The target is a type IV secretion system protein from Hyphomicrobiales.

Target sequence: AASKFLGDNSTSQTSANDFYAQELARVQNRNAGQMSLGQQIYDAATKRIEGIDQLRQQISSASDAKDIADLQARIQAESAFLQTDLLRMQGLQMVQQAQAQVEDQRKAEDWRKRIDTMNTALSQ

Starting minibinder: NPFYTITQLTKLMQELMKLLQELKENPDDEGGKSTLAEMIKKLKGYVSPESREELEELLRELESGEISPKEAVVEALKIVLAEIDELQ

Predicted structure:
């Protein structure tokens, strides 16, 4: 899945979305422990990047000024949604980190209770 | 503008993460619970009516002591992420 993102990529080499493609790959790698939701966001973002590249190709073959302006506006909208995809993956990472911190504290408290119980038993 | 709203929600999630770290370092800090309550109230302005109801219940649970502040941060983050997913 990560290689499908074309993260070394460069599907266009000249595309403004190359930065977003690289950032999505980095976020996906950090979220490797939650495959289902993270993969869904990654797949949607990848399809969006491919759509942006297709829109750029349509601009290069278009000659009508209105058609070019419409395609440029659509690229701007899709690029904003791509930025939103990155924010969603970052949000998922924040939830995962917060859940892990709370669980680690609970484990540490349980361990302390077991140690205290053992020390009491050994004092008898 | 959904992009502005999602950006603001993400910034608030970052602030919640910072607060979680502060709660870990100072678990008896009364100010942390008050700060969290204010963040939850602020979040209500950016979300759907359904998420607002969830945040209001969370705030009630926090103020009554039914949920710890650290657990409340986790629940707030989950509510905000679900809201961001719905704005797509």
């Amino acid at each position: 899945a990560a290689s499908k993102f074309l993260g070394d990529n460069s599907t266009s080499q000249t595309s403004a979305n190359d930065f977003y493609a690289q950032e999505l790959a980095r976020v996906q790698n950090r979220n490797a422990g939650q495959m289902s939701l993270g993969q869904q966001i990654y797949d949607a973002a990848t399809k969006r990047i491919e759509g942006i590249d297709q829109l750029r190709q349509q601009i290069s073959s278009a000659s009508d000024a209105k058609d070019i302006a419409d395609l440029q506006a659509r690229i701007q909208a899709e690029s904003a949604f791509l930025q939103t995809d990155l924010l969603r993956m970052q949000g998922l990472q924040m939830v995962q980190q917060a859940q892990a911190q709370v669980e680690d504290q609970r484990k540490a408290e349980d361990w302390r209770k077991r140690i205290d119980t053992m020390n009491t038993a050994l004092s008898q | 503008n959904p992009f502005y709203t999602i950006t603001q929600l993400t910034k608030l999630m970052q602030e919640l993460m910072k607060l979680l770290q502060e709660l870990k370092e100072n678990p008896d800090d009364e100010g942390g619970k008050s700060t969290l309550a204010e963040m939850i109230k602020k979040l209500k302005g950016y979300v759907s009516p359904e998420s607002r109801e969830e945040l209001e219940e969370l705030l009630r649970e926090l103020e009554s002591g039914e949920i710890s502040p650290k657990e409340a941060v986790v629940e707030a983050l989950k509510i905000v992420l679900a809201e961001i997913d719905e704005l797509q």

All structures and effects on binding described here are computed predictions, not measurements.

The first variant, Q21L/K78E, is predicted to impair binding. In binder helix 1, Gln21 only grazes target Gln101, while Leu21 packs on target Met94. In helix 4, Lys78 lies against target Gln99; Glu78 hydrogen-bonds to it and touches target Val95. The pose shifts and binder Phe3 loses target Ala80, so the new contacts may not repay the rearrangement.

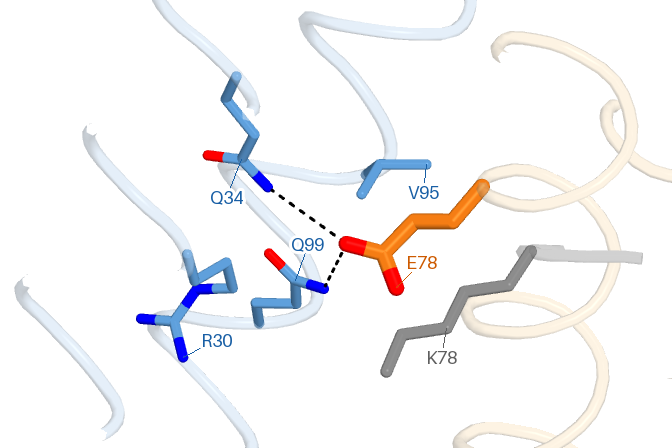
K78E near target Val95 and Gln99, with the old side chain gray, the new one orange and target residues blue. These views use one predicted model apiece and draw its polar contacts as dashes; a bond that most other predictions lack is treated as absent in the text.

P2M/L81I is expected to help and becomes the current lead. Binder position 2 has no steady target contact either way. In helix 4, Ile81 keeps leucine's packing on target Gly91 and Leu92, gives up Val95, and adds packing and a backbone hydrogen bond with target Arg88. The pose shifts, and binder Thr10 now hydrogen-bonds to target Thr84. Isoleucine's branching may suit this seating, though it is not tested alone.

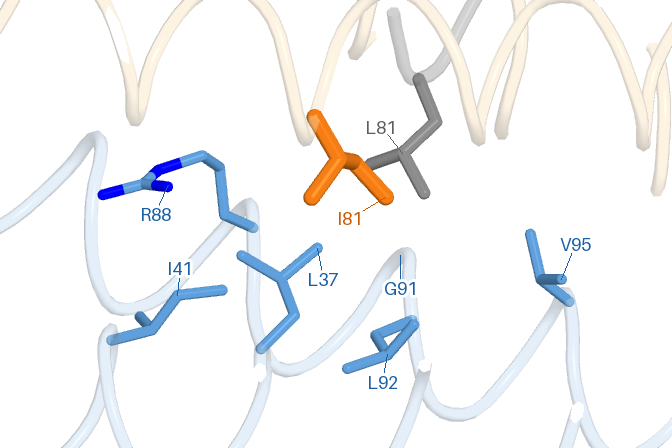
L81I beside target Arg88, Gly91, Leu92 and Val95.

T10Q/V74I is predicted to impair binding. In helix 1, Gln10 keeps the hydrogen bond to target Thr84 but packs on target Leu87 instead. In helix 4, Ile74 retains target Gln99 and trades Val95 for Ala98. Compact threonine may fit against Thr84 better than flexible glutamine.

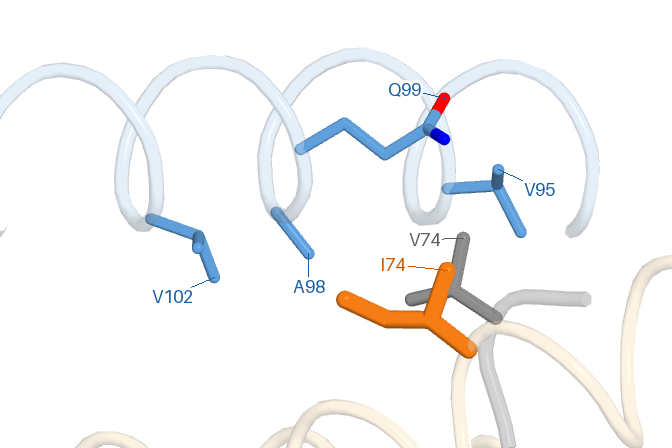
V74I near target Val95, Ala98 and Gln99.

With L20I/I84K, binding is predicted to suffer greatly. In helix 1, Leu20 packs on target Met94, which Ile20 scarcely reaches. In helix 4, Ile84 rests on target Thr84 and Arg88, whereas Lys84 finds no steady partner, and the pose shifts. Lost hydrophobic packing and a positive charge near the arginine are plausible causes.

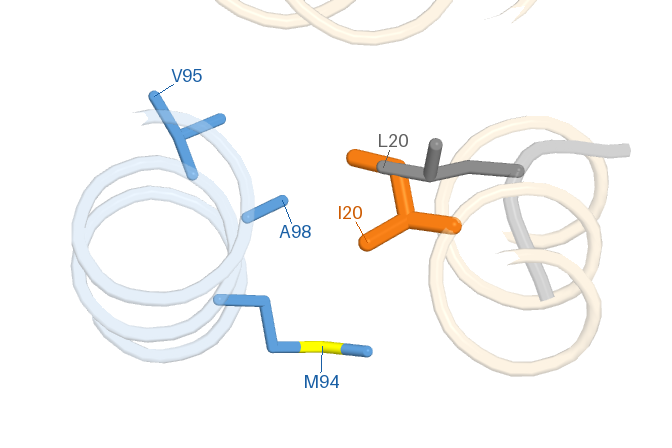
L20I near target Met94, Val95 and Ala98.

A82S/Q88R is expected to hurt. Binder position 82 has no steady target contact before or after. The binder's terminal Gln88 hydrogen-bonds to target Arg48. Its arginine replacement gains a salt bridge with target Asp85, plus packing and a backbone hydrogen bond with target Phe81, but sits near the target's Arg48 and Arg88. Repulsion may outweigh the gains.

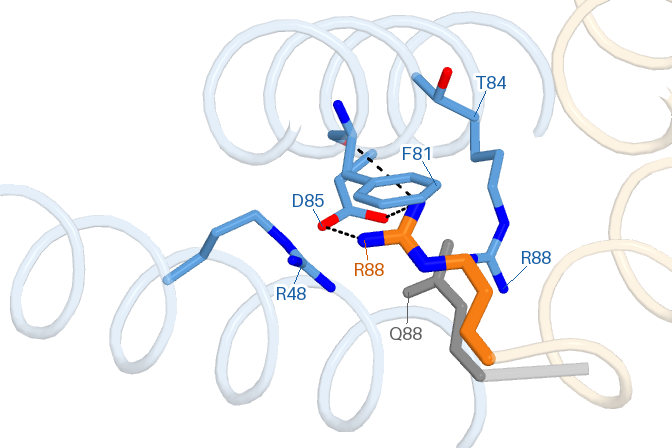
Q88R among target Arg48, Phe81, Asp85 and Arg88.

I6T/L20A, both in helix 1, is predicted to impair binding. Thr6 still packs on target Phe81, but offers the ring less nonpolar surface than isoleucine. Ala20 is almost out of reach of target Met94, and binder Lys70 loses its hydrogen bond to target Gln101. Thinner hydrophobic packing probably contributes.

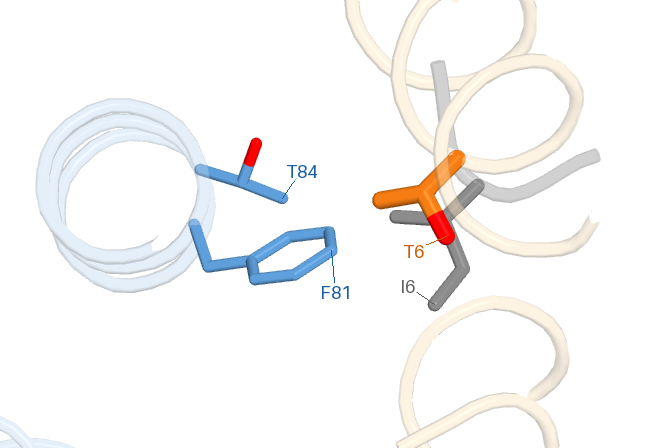
I6T beside target Phe81 and Thr84.

I81W/Q88E leaves predicted binding about the same. Binder Trp81 spans target Leu37, Gly91, Leu92 and Val95 and hydrogen-bonds to the backbone of target Arg88. Binder Glu88 trades target Arg48 for a salt bridge with that same Arg88, but approaches the like-charged target Asp85. The pose shifts and binder Thr10 loses target Thr84, so gains and losses may cancel. The lead is unchanged.

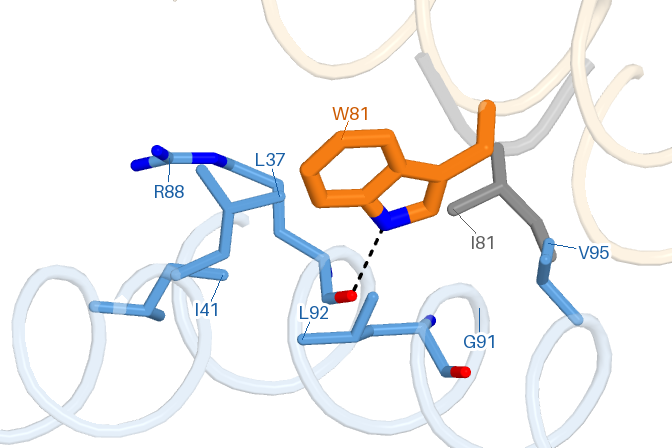
I81W near target Leu37, Gly91, Leu92 and Val95, with the old binder laid onto the new pose.

The variant I6L/Q14K is expected to hurt. Binder Leu6 still contacts target Phe81, and Lys14, also in helix 1, lies on target Leu87 as glutamine does. Binder Thr10 stops packing on target Thr84, but the contacts otherwise explain little.

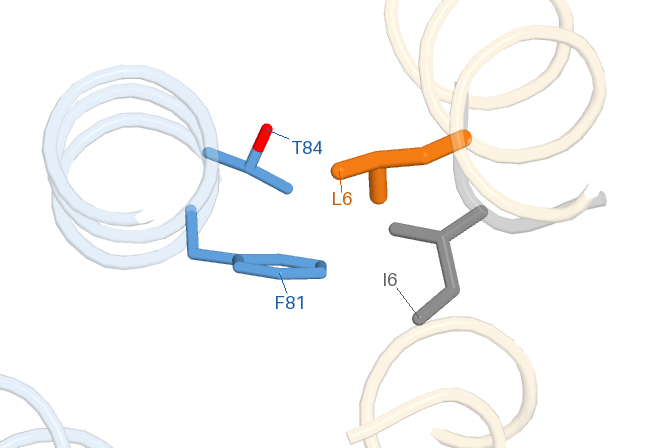
I6L beside target Phe81 and Thr84.

For I81M/D85E, the prediction is impaired binding. Binder Met81 keeps the packing on target Arg88, Gly91 and Leu92 but lacks the backbone hydrogen bond. Binder Glu85, like aspartate, forms a salt bridge with that arginine. Binder Val74 also loses target Val95, suggesting that the longer side chains seat helix 4 less well.

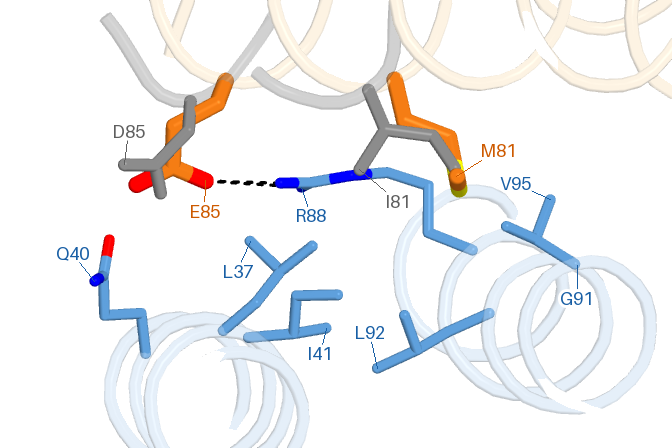
I81M and D85E near target Leu37, Arg88, Gly91 and Leu92.

D85G/L87M, near the end of helix 4, is predicted to improve binding and is carried forward. Binder Gly85 gives up the salt bridge and hardly meets target Arg88, while binder position 87 has no steady target contact either way. The contacts do not explain the gain, but the salt bridge appears dispensable.

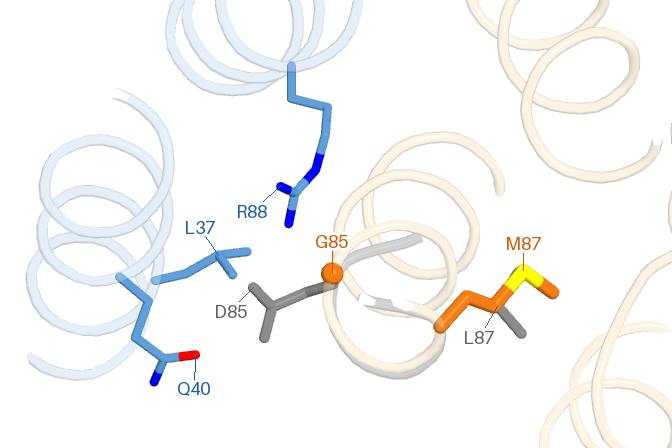
D85G and L87M, with target Leu37, Gln40 and Arg88.

L20F/L77R is expected to hurt severely. In the current lead, binder Leu20 packs on target Met94, and Leu77 in helix 4 on target Val95. The variant cannot be placed on the target with confidence, so its contacts are unknown. A bulky ring and a charge in this hydrophobic patch could each disrupt the interface or the binder's fold.

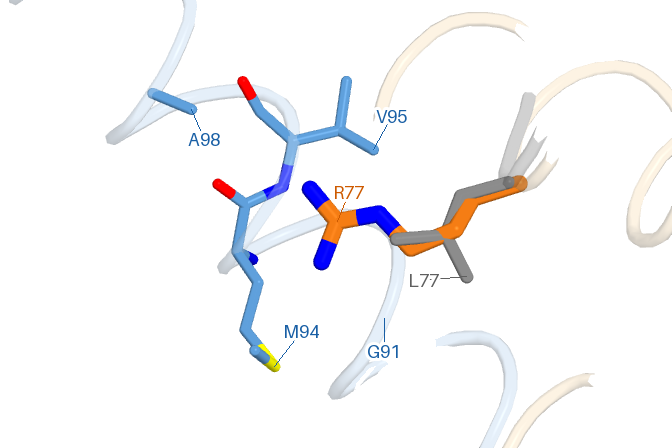
L77R near target Met94 and Val95, with the variant laid onto the earlier design's pose.

Q14M/V74I makes little predicted difference and is not kept. Binder Met14 takes over glutamine's packing on target Leu87, while Ile74 leaves target Val95 and Gln99 for Ala98. Binder Glu71 gains a salt bridge with target Arg106, but binder Thr10 loses target Thr84. Contact gained at one end of the interface seems to be paid for at the other.

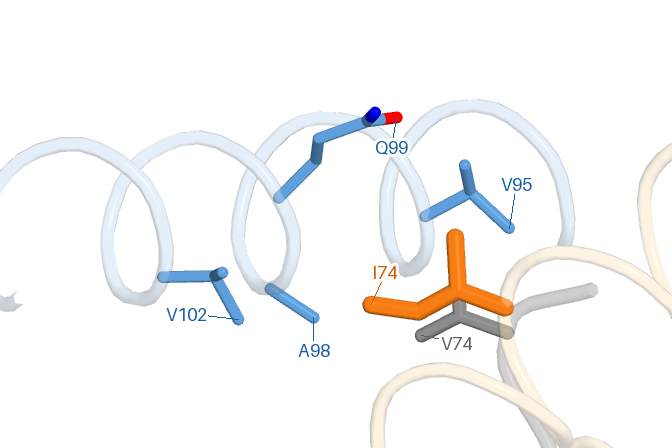
V74I near target Val95, Ala98, Gln99 and Val102.

K78M/G85Q is predicted to improve binding and becomes the current lead. Binder Met78 keeps lysine's contact with target Val95 and adds Leu92, plausibly because an uncharged chain suits this nonpolar surface. Binder Gln85 reaches where glycine cannot, packing on target Leu37 and hydrogen-bonding to target Arg88. Either edit, or both, could be responsible.

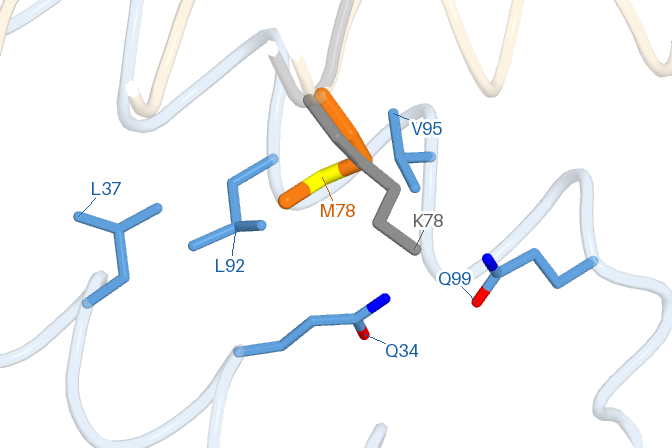
K78M near target Leu37, Leu92 and Val95.

Q14R/I84M is expected to hurt. Binder Arg14 still lies on target Leu87. Binder Met84 keeps target Arg88 but loses Thr84, which also loses its hydrogen bond from binder Thr10. A looser hold around that target threonine may be the cost.

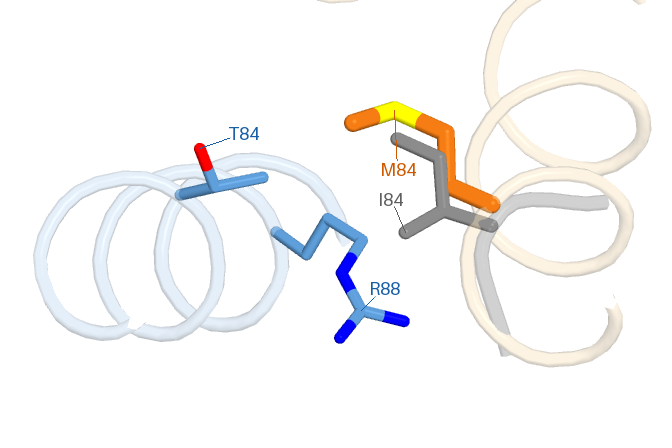
I84M beside target Thr84 and Arg88.

With I6L/M13F, a large loss of binding is predicted. Binder Leu6 stays on target Phe81. In helix 1, Phe13 keeps methionine's contacts with target Leu87 and Arg88 and adds Gly91. However, binder Ile81 loses that glycine, and the hydrogen bond from binder Thr10 disappears. The rigid ring may crowd out its neighbours.

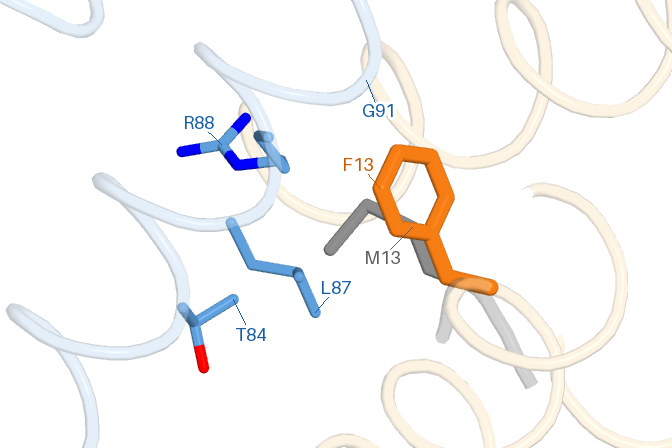
M13F against target Thr84, Leu87, Arg88 and Gly91.

A82N/I84T is predicted to impair binding. Binder Asn82, like alanine, only brushes target Leu37. Binder Thr84 hydrogen-bonds to target Arg88 but gives up isoleucine's packing on both that arginine and the target's Thr84. The polar bond seems a poor substitute for hydrophobic contact.

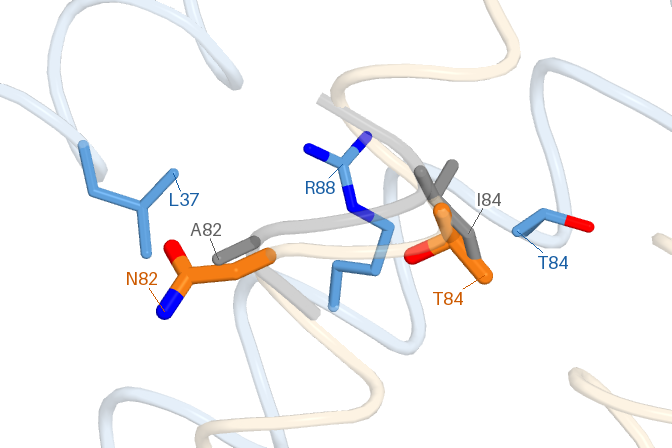
I84T and A82N, with target Leu37, Thr84 and Arg88.

I84M/Q85G is expected to hurt. Binder Met84 this time packs on both target Thr84 and Arg88, but Gly85 forfeits the contact with target Leu37 and the hydrogen bond to Arg88. Binder Phe3 also loses target Ala80 and Phe81, and binder Thr10 loses its hydrogen bond, suggesting that both helices sit less well.

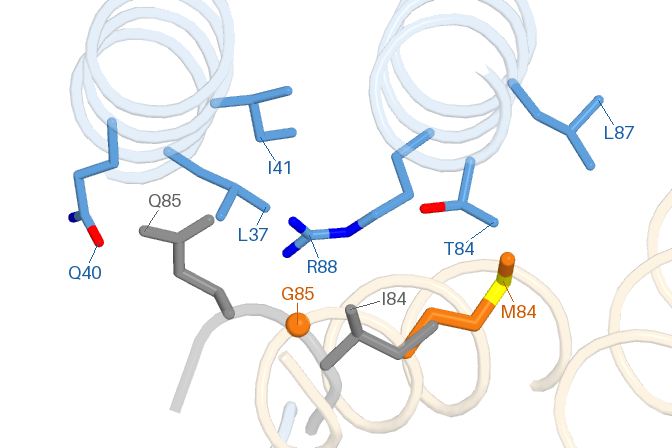
I84M and Q85G near target Leu37, Thr84 and Arg88.

The best design overall is the K78M/G85Q variant, which differs from the start by P2M/K78M/L81I/D85Q/L87M. It is predicted to bind far better than the start, with a confidently modelled interface.

Final sequence: NMFYTITQLTKLMQELMKLLQELKENPDDEGGKSTLAEMIKKLKGYVSPESREELEELLRELESGEISPKEAVVEALMIVIAEIQEMQ

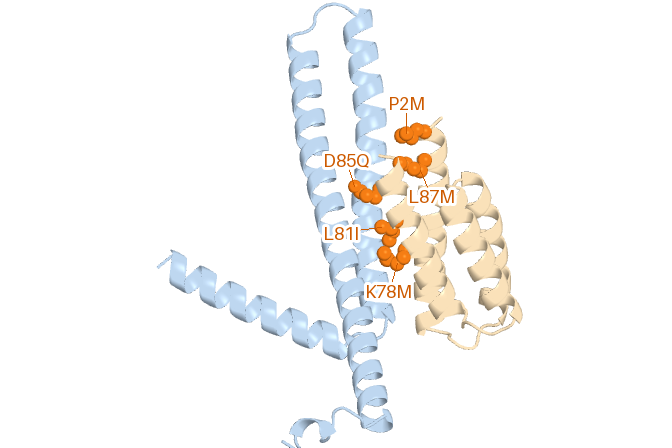
The final complex, with the target pale blue, the binder pale orange and side chains that differ from the start as orange spheres.

For this target, the predictions favor a largely hydrophobic face on binder helices 1 and 4, though paired edits leave each position's preference an inference. On helix 1, Phe3 and Ile6 cover target Phe81, and compact Thr10 hydrogen-bonds to target Thr84. Flexible Met13 lies on target Leu87 and Arg88, while Met17 and Leu20 meet target Met94.

On helix 4, the predictions favor aliphatic Val74, Leu77 and Met78 around target Val95, and branched Ile81 and Ile84 against target Arg88, with Ile81 also reaching target Leu37, Gly91 and Leu92. Neutral Gln85 and the terminal Gln88 supply hydrogen bonds to target Arg88 and Arg48, respectively.

The predictions disfavor variants that put positive charge at binder positions 14, 77, 84 or 88, aromatic rings at 13 or 20, or smaller side chains at 6, 20 or 84. An added salt bridge or a larger side chain is not expected to help by default, especially if it unsettles packing elsewhere.